# Shaping a nanobody against a corrinoid adenosyltransferase

The target, a corrinoid adenosyltransferase from Flavobacteriales: MRIYTRTGDDGTTSLFGGQRISKDDLRIEAYGTLDELNVCLGALGSHAVVAESSDLSFLRSVQSDVFSWGSHLATTDPKMIQHLPEVPGGRVAEMEAWMDEKNEALEPLTQFLLPGGHLAIADAHACRVVCRRAERRVISLANSTDVPEGLVAYLNRLSDVFFVWSRVLHKALDVPEIPWESTP

The starting nanobody: QVQLVESGGGSVQAGGSLRLSCAASGVTFSIIHMGWFRQAPGKQREFVAAINVPFGTTYYADSVKGRFTITRDNAKNTMYLQMDSLKPEDTAVYYCNALVRRGDYDNENYWGQGTQVTVSS

In silico complex, binder last:
Amino acid sequence: MRIYTRTGDDGTTSLFGGQRISKDDLRIEAYGTLDELNVCLGALGSHAVVAESSDLSFLRSVQSDVFSWGSHLATTDPKMIQHLPEVPGGRVAEMEAWMDEKNEALEPLTQFLLPGGHLAIADAHACRVVCRRAERRVISLANSTDVPEGLVAYLNRLSDVFFVWSRVLHKALDVPEIPWESTP
Amino acid sequence: QVQLVESGGGSVQAGGSLRLSCAASGVTFSIIHMGWFRQAPGKQREFVAAINVPFGTTYYADSVKGRFTITRDNAKNTMYLQMDSLKPEDTAVYYCNALVRRGDYDNENYWGQGTQVTVSS
């Protein structure tokens, strides 16, 4: 089988059951941003400080979620399917528990922080901001069609996970947090 | 090229059961959805059931919900439709469909040749 088929050269793609839509449809934009998020998750997970930690399996479970939701959004015509998949119960609670556990070992924030200090920390922040853009794209899609219940809440909470993770990495790597300081 | 081959069609009395199979071959990229459509004589092709492969979610048309069950055997790259409590109105040619992801946005549909299901009253 050839790798390429050229059927999308007209700027369209297919949904399940044969309908074609534009590659710039809001559905495809939401999927593309979720896919970009998954690439950022892969980059974060490639750092030894993450890959060798007990948190790697949590990161991989998030990648699996993001892939599954993105695949559904990009490929399914809701008119053919009467019941949309739901975000599994407890996934948001698992993220909240993870953050609560990590926060027990972190100093309280008293200032705004600048992102950076180490490439792994920067990658955690990249995950955060791409996750927030994915959330906006899913919200935009939801204005014109049904989206899975709980997906926006999932992405909203997940962005908080990456903020906390950036702070965990500062501590694990012994890299000082960078306070934003207003100067006159 | 991806090829889908249906099997398991046949004739049964109302209330009986059949199990359809759809075997996929030539798959180079990920299958995202697999499912079944049917076309009765003189009618349009209609959705029956589907499975979203990455998420595992199953979907059913109202007319078959509770009577039909779709499953997939990952090791054999084969999808099944168990059809129980069959009714004469289930009589149709049943077609397998697969949506294959080739890239970020490049999805392709493939259809099987169809298998006849006939339910006698």

The nanobody's CDR3 lies along the target's N-terminal stretch, from Met1 to Gly18. CDR1 and the framework gather around target Phe16, while CDR2 meets the helix carrying Ser68 and His72. Numbering is sequential along each chain, not an antibody scheme.

None of these binders has been made or tested: structures and binding outcomes alike are computed. Each variant is built on and compared with the reference, the best design so far.

## Around target Phe16

Q: How does G26S/L99D change affinity for the target?

A: It probably lowers it sharply, and no reliable complex emerges. In the reference, Gly26 in CDR1 only grazes target Met1, while Leu99 in CDR3 packs against target Ser14, Leu15, Phe16 and Thr75. Burying a charge on that largely nonpolar patch is the likelier problem, though the replacements are not tried separately.

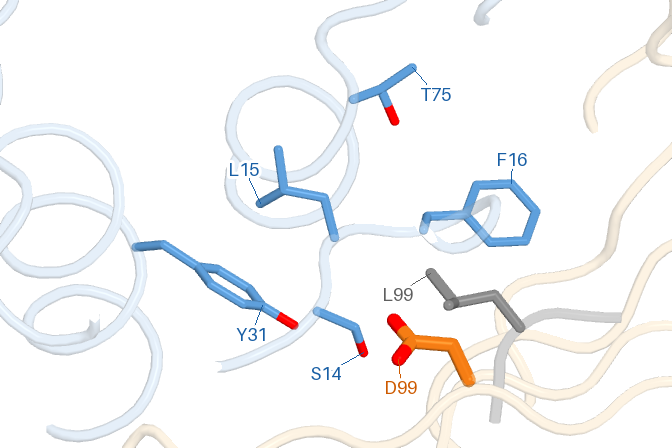
L99D near target Leu15, Phe16 and Thr75, with the old side chain gray, the new one orange and target residues blue. Each close-up shows one of several predicted models, with close polar atoms joined by dashes; only those that persist from model to model count as bonds in the text.

Q: Does H33Y/P54G outperform the reference at binding?

A: Yes, it is predicted to. In CDR1, Tyr33 gives up histidine's hydrogen bonds to target Thr75 and Thr76, but keeps the packing on Phe16 and Thr75, adds Ala74 and Met80, and bonds to the His72 backbone. In CDR2, Pro54 only brushes target Phe67, whereas the Gly54 backbone hydrogen-bonds to target His72.

Binder Asn52 also gains bonds to target Ser71, although some contacts elsewhere lapse. The longer ring and the more flexible loop may both help. This variant becomes the reference.

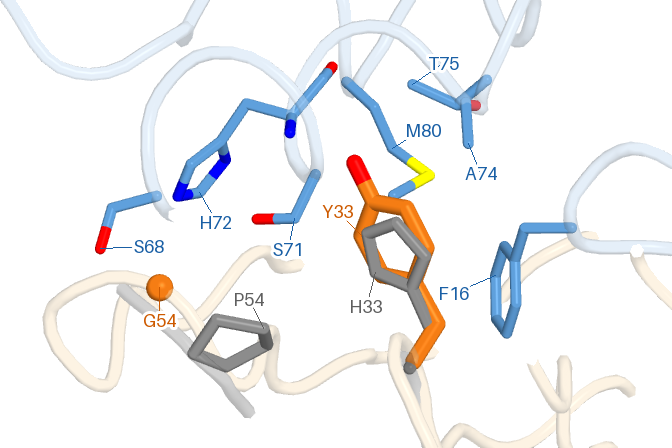
H33Y and P54G with target Phe16, Ser71, His72, Ala74, Thr75 and Met80.

## The CDR2 tip and the target's N-terminus

Q: Is F55Y/R102L enhancing, neutral or detrimental for affinity?

A: Strongly detrimental, by prediction. Phe55 in CDR2 rests on target Ser68 and Trp69, and Arg102 in CDR3 bonds to the backbone of target Ile3 and packs on Thr5. Tyrosine adds a hydroxyl that needs a partner, and leucine cannot make side-chain hydrogen bonds. Without a dependable pose, either could be responsible.

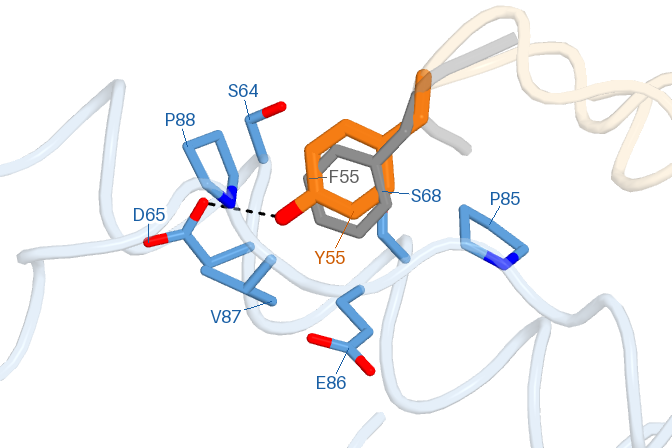
F55Y near target Asp65, Ser68, Pro85 and Val87.

Q: Might R102L/E108K be expected to bind more poorly?

A: Yes, much poorer binding is expected. Leu102 loses arginine's backbone bond and hardly reaches target Ile3 and Thr5. Further along CDR3, Lys108 still touches target Thr5 but loses glutamate's hydrogen bonds to Thr5 and Thr7. Binder Asn107 also drops a backbone bond to target Ser14. This stretch appears to need well-placed polar partners.

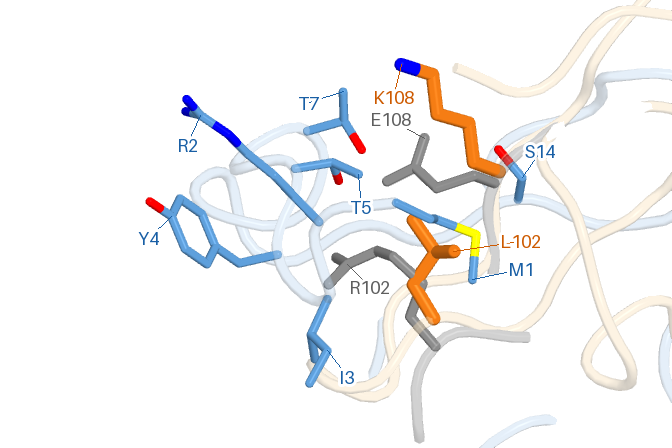
R102L and E108K beside target Ile3, Thr5, Thr7 and Ser14.

Q: Does M34I/F55W reduce the binder's affinity?

A: No, the model says it raises it. Residue 34 in CDR1 barely meets target Phe16 either way. Trp55 keeps phenylalanine's contacts with target Ser68 and Trp69, extends to His72, Pro85, Val87 and Pro88, and hydrogen-bonds to Asp65.

An indole offers both a broad nonpolar face and an NH donor, so it plausibly drives the gain, though it is not isolated. Binder Asp62 also gains a bond to target His83, while the Asn107 backbone bond to target Ser14 goes. Both replacements enter the reference.

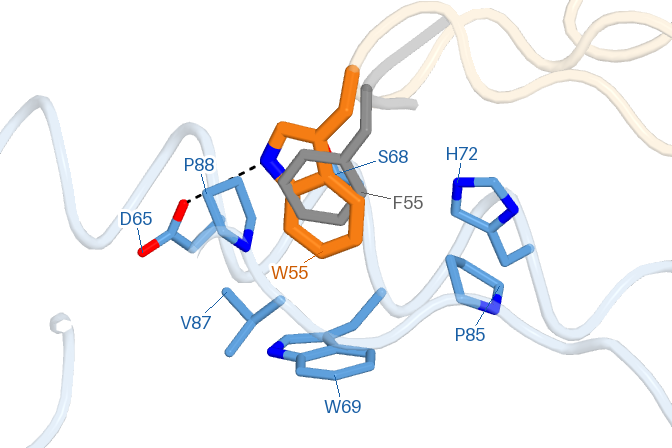
F55W among target Asp65, Ser68, Trp69, His72, Pro85, Val87 and Pro88.

## Target Ser71 and His72, and the threonine pair

Q: Should I worry that G54T/G103M might wreck binding?

A: Yes, binding is predicted to worsen greatly, with no trustworthy pose. Gly54 bonds to target His72 through its backbone, and Gly103 in CDR3 just skims target Ile3. Side chains at either spot could crowd the interface or disfavor a turn that glycine allows.

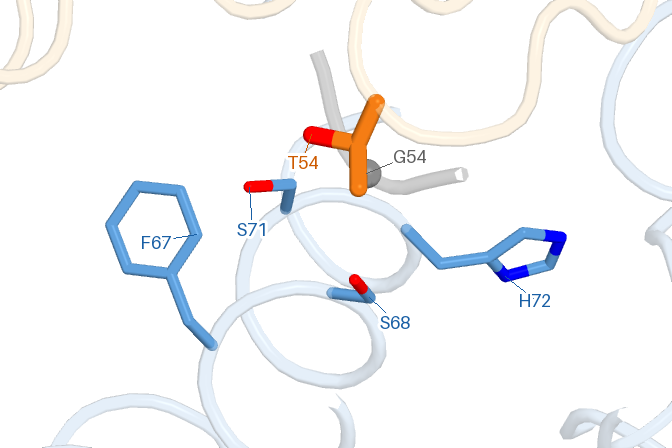
G54T near target Phe67, Ser68, Ser71 and His72.

Q: What does N52D/E108T do to affinity?

A: It probably cuts it severely, and the model cannot place the binder with confidence. Asn52 in CDR2 hydrogen-bonds to target Ser71, including its backbone, and to His72. Aspartate keeps the shape but trades the amide donor for a charge. Threonine at 108 may be too short to reach target Thr5 and Thr7.

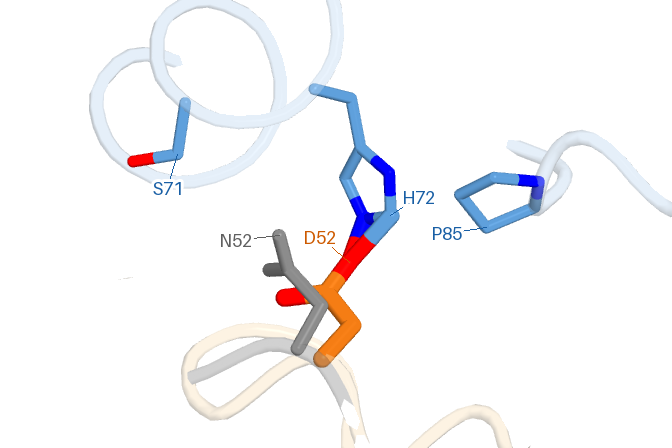
N52D beside target Ser71, His72 and Pro85.

Q: Does N52Y/E108N bind better than the reference?

A: No, it is predicted to fall far short, without a settled pose. Tyrosine may be too bulky where Asn52 fits against target Ser71 and His72. Asn108 stays polar but lacks the reach and charge that glutamate brings to the target's threonines.

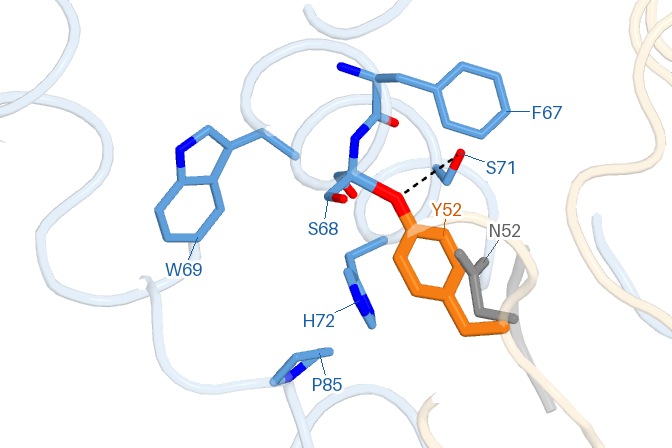
N52Y near target Ser68, Trp69, Ser71 and His72.

Q: How would you classify N52D/E108K: enhancing, neutral or detrimental?

A: Very detrimental in the computation, again without a credible complex. Asp52 loses the donor facing target Ser71, and Lys108 reverses the charge facing target Thr5 and Thr7. Every replacement at 52 has come with one at 108, so their costs cannot be separated.

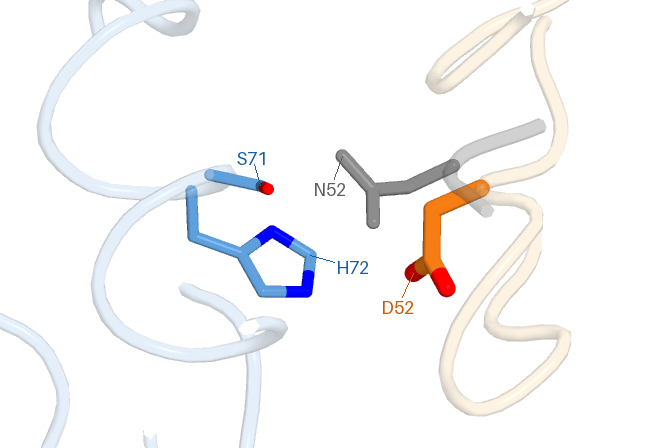
N52D against target Ser71 and His72.

## The patch from target Asp65 to Pro88, and its neighbors

Q: Would we expect weaker binding from W55Y/N97T?

A: Yes, far weaker binding is predicted, and the pose is uncertain. Tyrosine offers less surface than Trp55 to the patch between target Trp69 and Pro88. Asn97 in CDR3 packs on target Phe16 and Gly17 and bonds to the Gly17 backbone, which a shorter, branched threonine may miss.

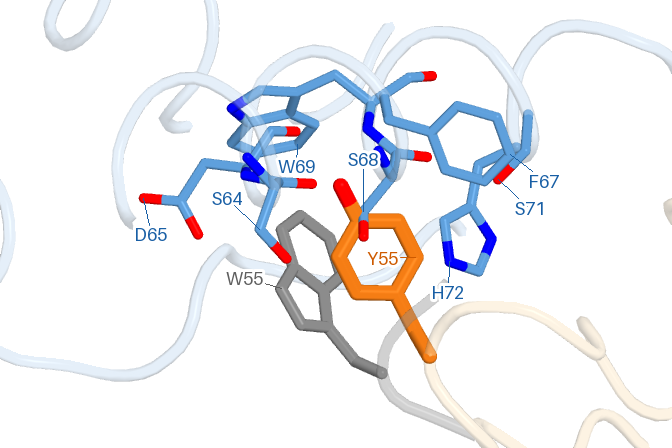
W55Y, laid onto the reference pose, near target Asp65, Ser68, Trp69 and His72.

Q: Does W55H/E108G lower affinity?

A: Yes, steeply, according to the model, which finds no convincing arrangement. Histidine retains a ring NH but probably cannot span from target Asp65 to Pro85 as tryptophan does. Glycine removes the side chain that bonds to target Thr5 and Thr7.

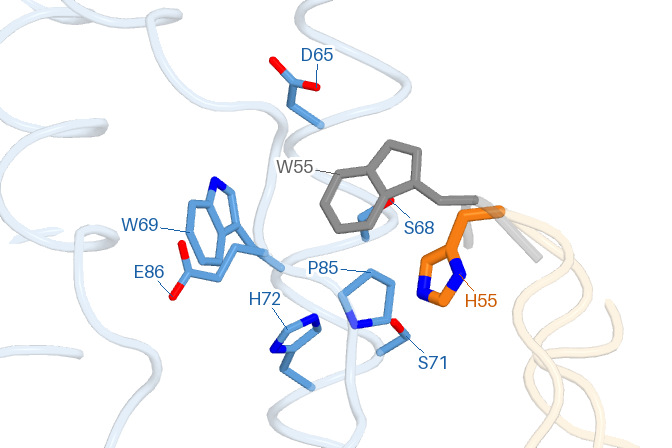
W55H among target Asp65, Ser68, Trp69, His72 and Pro85.

Q: Is there reason to fear for binding with V27K/G54D?

A: Yes, a large loss is predicted, with no reliable docking. Val27 in CDR1 packs on target Met1, and lysine brings a charge to that nonpolar contact. Aspartate, like threonine earlier, may disturb the glycine backbone that bonds to target His72.

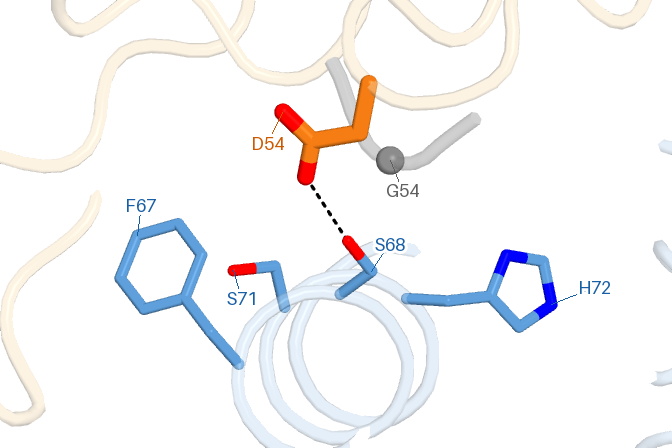
G54D near target Phe67, Ser68, Ser71 and His72.

Q: How does Y33N/W55Y affect affinity?

A: It probably reduces it greatly. Asn33 keeps only target Phe16, losing His72, Ala74, Thr75 and Met80. Tyr55 packs only on target Ser68 and makes no bond to Asp65. Binder Asn52 also loses its packing and backbone bond at target Ser71. New bonds from binder Asn109 to the backbone of target Gly17 and Gly18 apparently cannot make up for the smaller side chains.

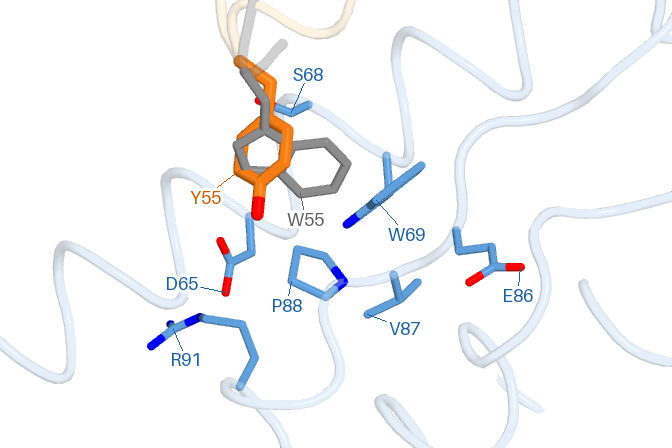
W55Y with target Asp65, Ser68, Trp69, Val87 and Pro88.

Q: Does Y59S/N109G beat the reference?

A: No, it is expected to bind much worse, and its placement is unresolved. Tyr59 in CDR2 bonds to target His72 and packs on Met80, Leu84 and Pro85; serine keeps a hydroxyl but not the ring or reach. In CDR3, Gly109 cannot reproduce asparagine's side-chain bond to the backbone of target Leu15.

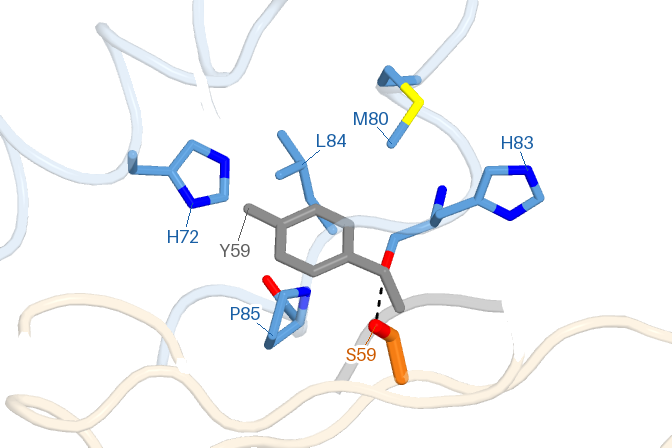
Y59S near target His72, Met80, Leu84 and Pro85.

Q: Is W55Y/R102L helpful, neutral or harmful to affinity?

A: Very harmful, the model predicts, and it gives no firm pose. Arg102 now packs on target Met1 and Thr5 and bonds to the Arg2 backbone. Leucine lacks that donor, while Tyr55 shrinks the ring facing target Trp69 and Pro85. Both losses may contribute.

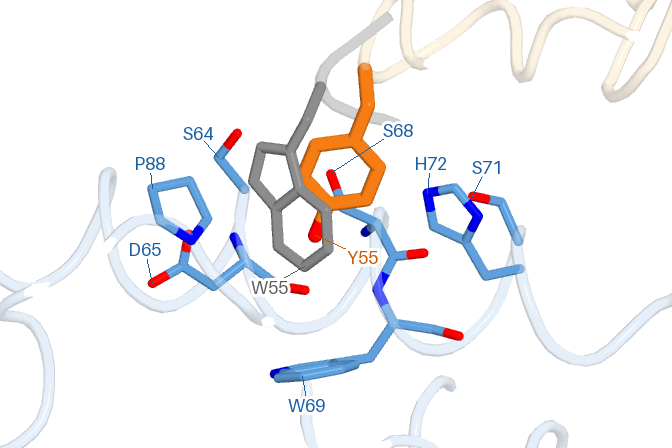
W55Y, superimposed on the reference pose, near target Asp65, Trp69, His72 and Pro88.

Q: Might Y33F/W55Y bind more poorly?

A: Yes, much poorer binding is expected, with no dependable complex. Phe33 keeps the ring but lacks the hydroxyl that presumably bonds to the backbone of target His72. Since every variant carrying Tyr55 fares badly, this says little about that hydroxyl alone.

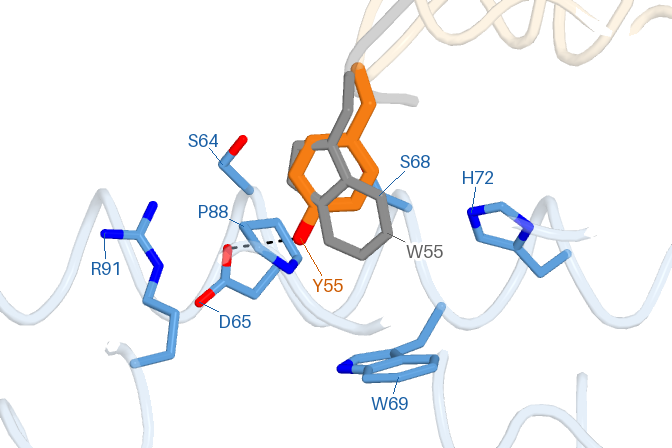
W55Y near target Asp65, Ser68, Trp69, His72 and Pro88.

## What this target wants

The best design carries H33Y/M34I/P54G/F55W. It has a confidently modelled interface and is predicted to bind far better than the start.

Its sequence: QVQLVESGGGSVQAGGSLRLSCAASGVTFSIIYIGWFRQAPGKQREFVAAINVGWGTTYYADSVKGRFTITRDNAKNTMYLQMDSLKPEDTAVYYCNALVRRGDYDNENYWGQGTQVTVSS

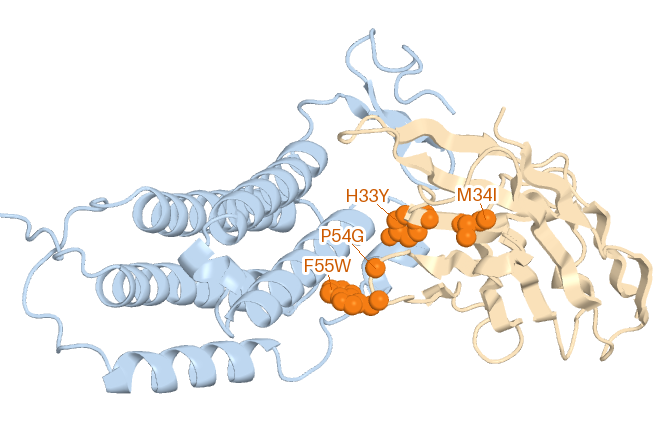
The final complex, with the target pale blue, the binder pale orange and side chains that differ from the start as orange spheres.

Replacements always come in pairs here, so single-position preferences are inferences. The predictions favor a binder that surrounds target His72, with aromatic residues bearing hydrogen-bonding groups: Tyr33 reaching across to target Phe16, Trp55 spanning target Asp65 to Pro88, and Tyr59 against target Met80 and Pro85. Between them, they favor a neutral amide at 52 and glycine at 54.

Along the target's N-terminal stretch, they favor nonpolar Leu99 against target Phe16, Asn97 and Asn109 bonding to the target backbone, and long polar side chains at Arg102 and Glu108. They disfavor smaller side chains at 33, 55 and 59, a side chain at 54, charge on the Phe16 patch, and loss of the hydrogen bonds to the target's N-terminus.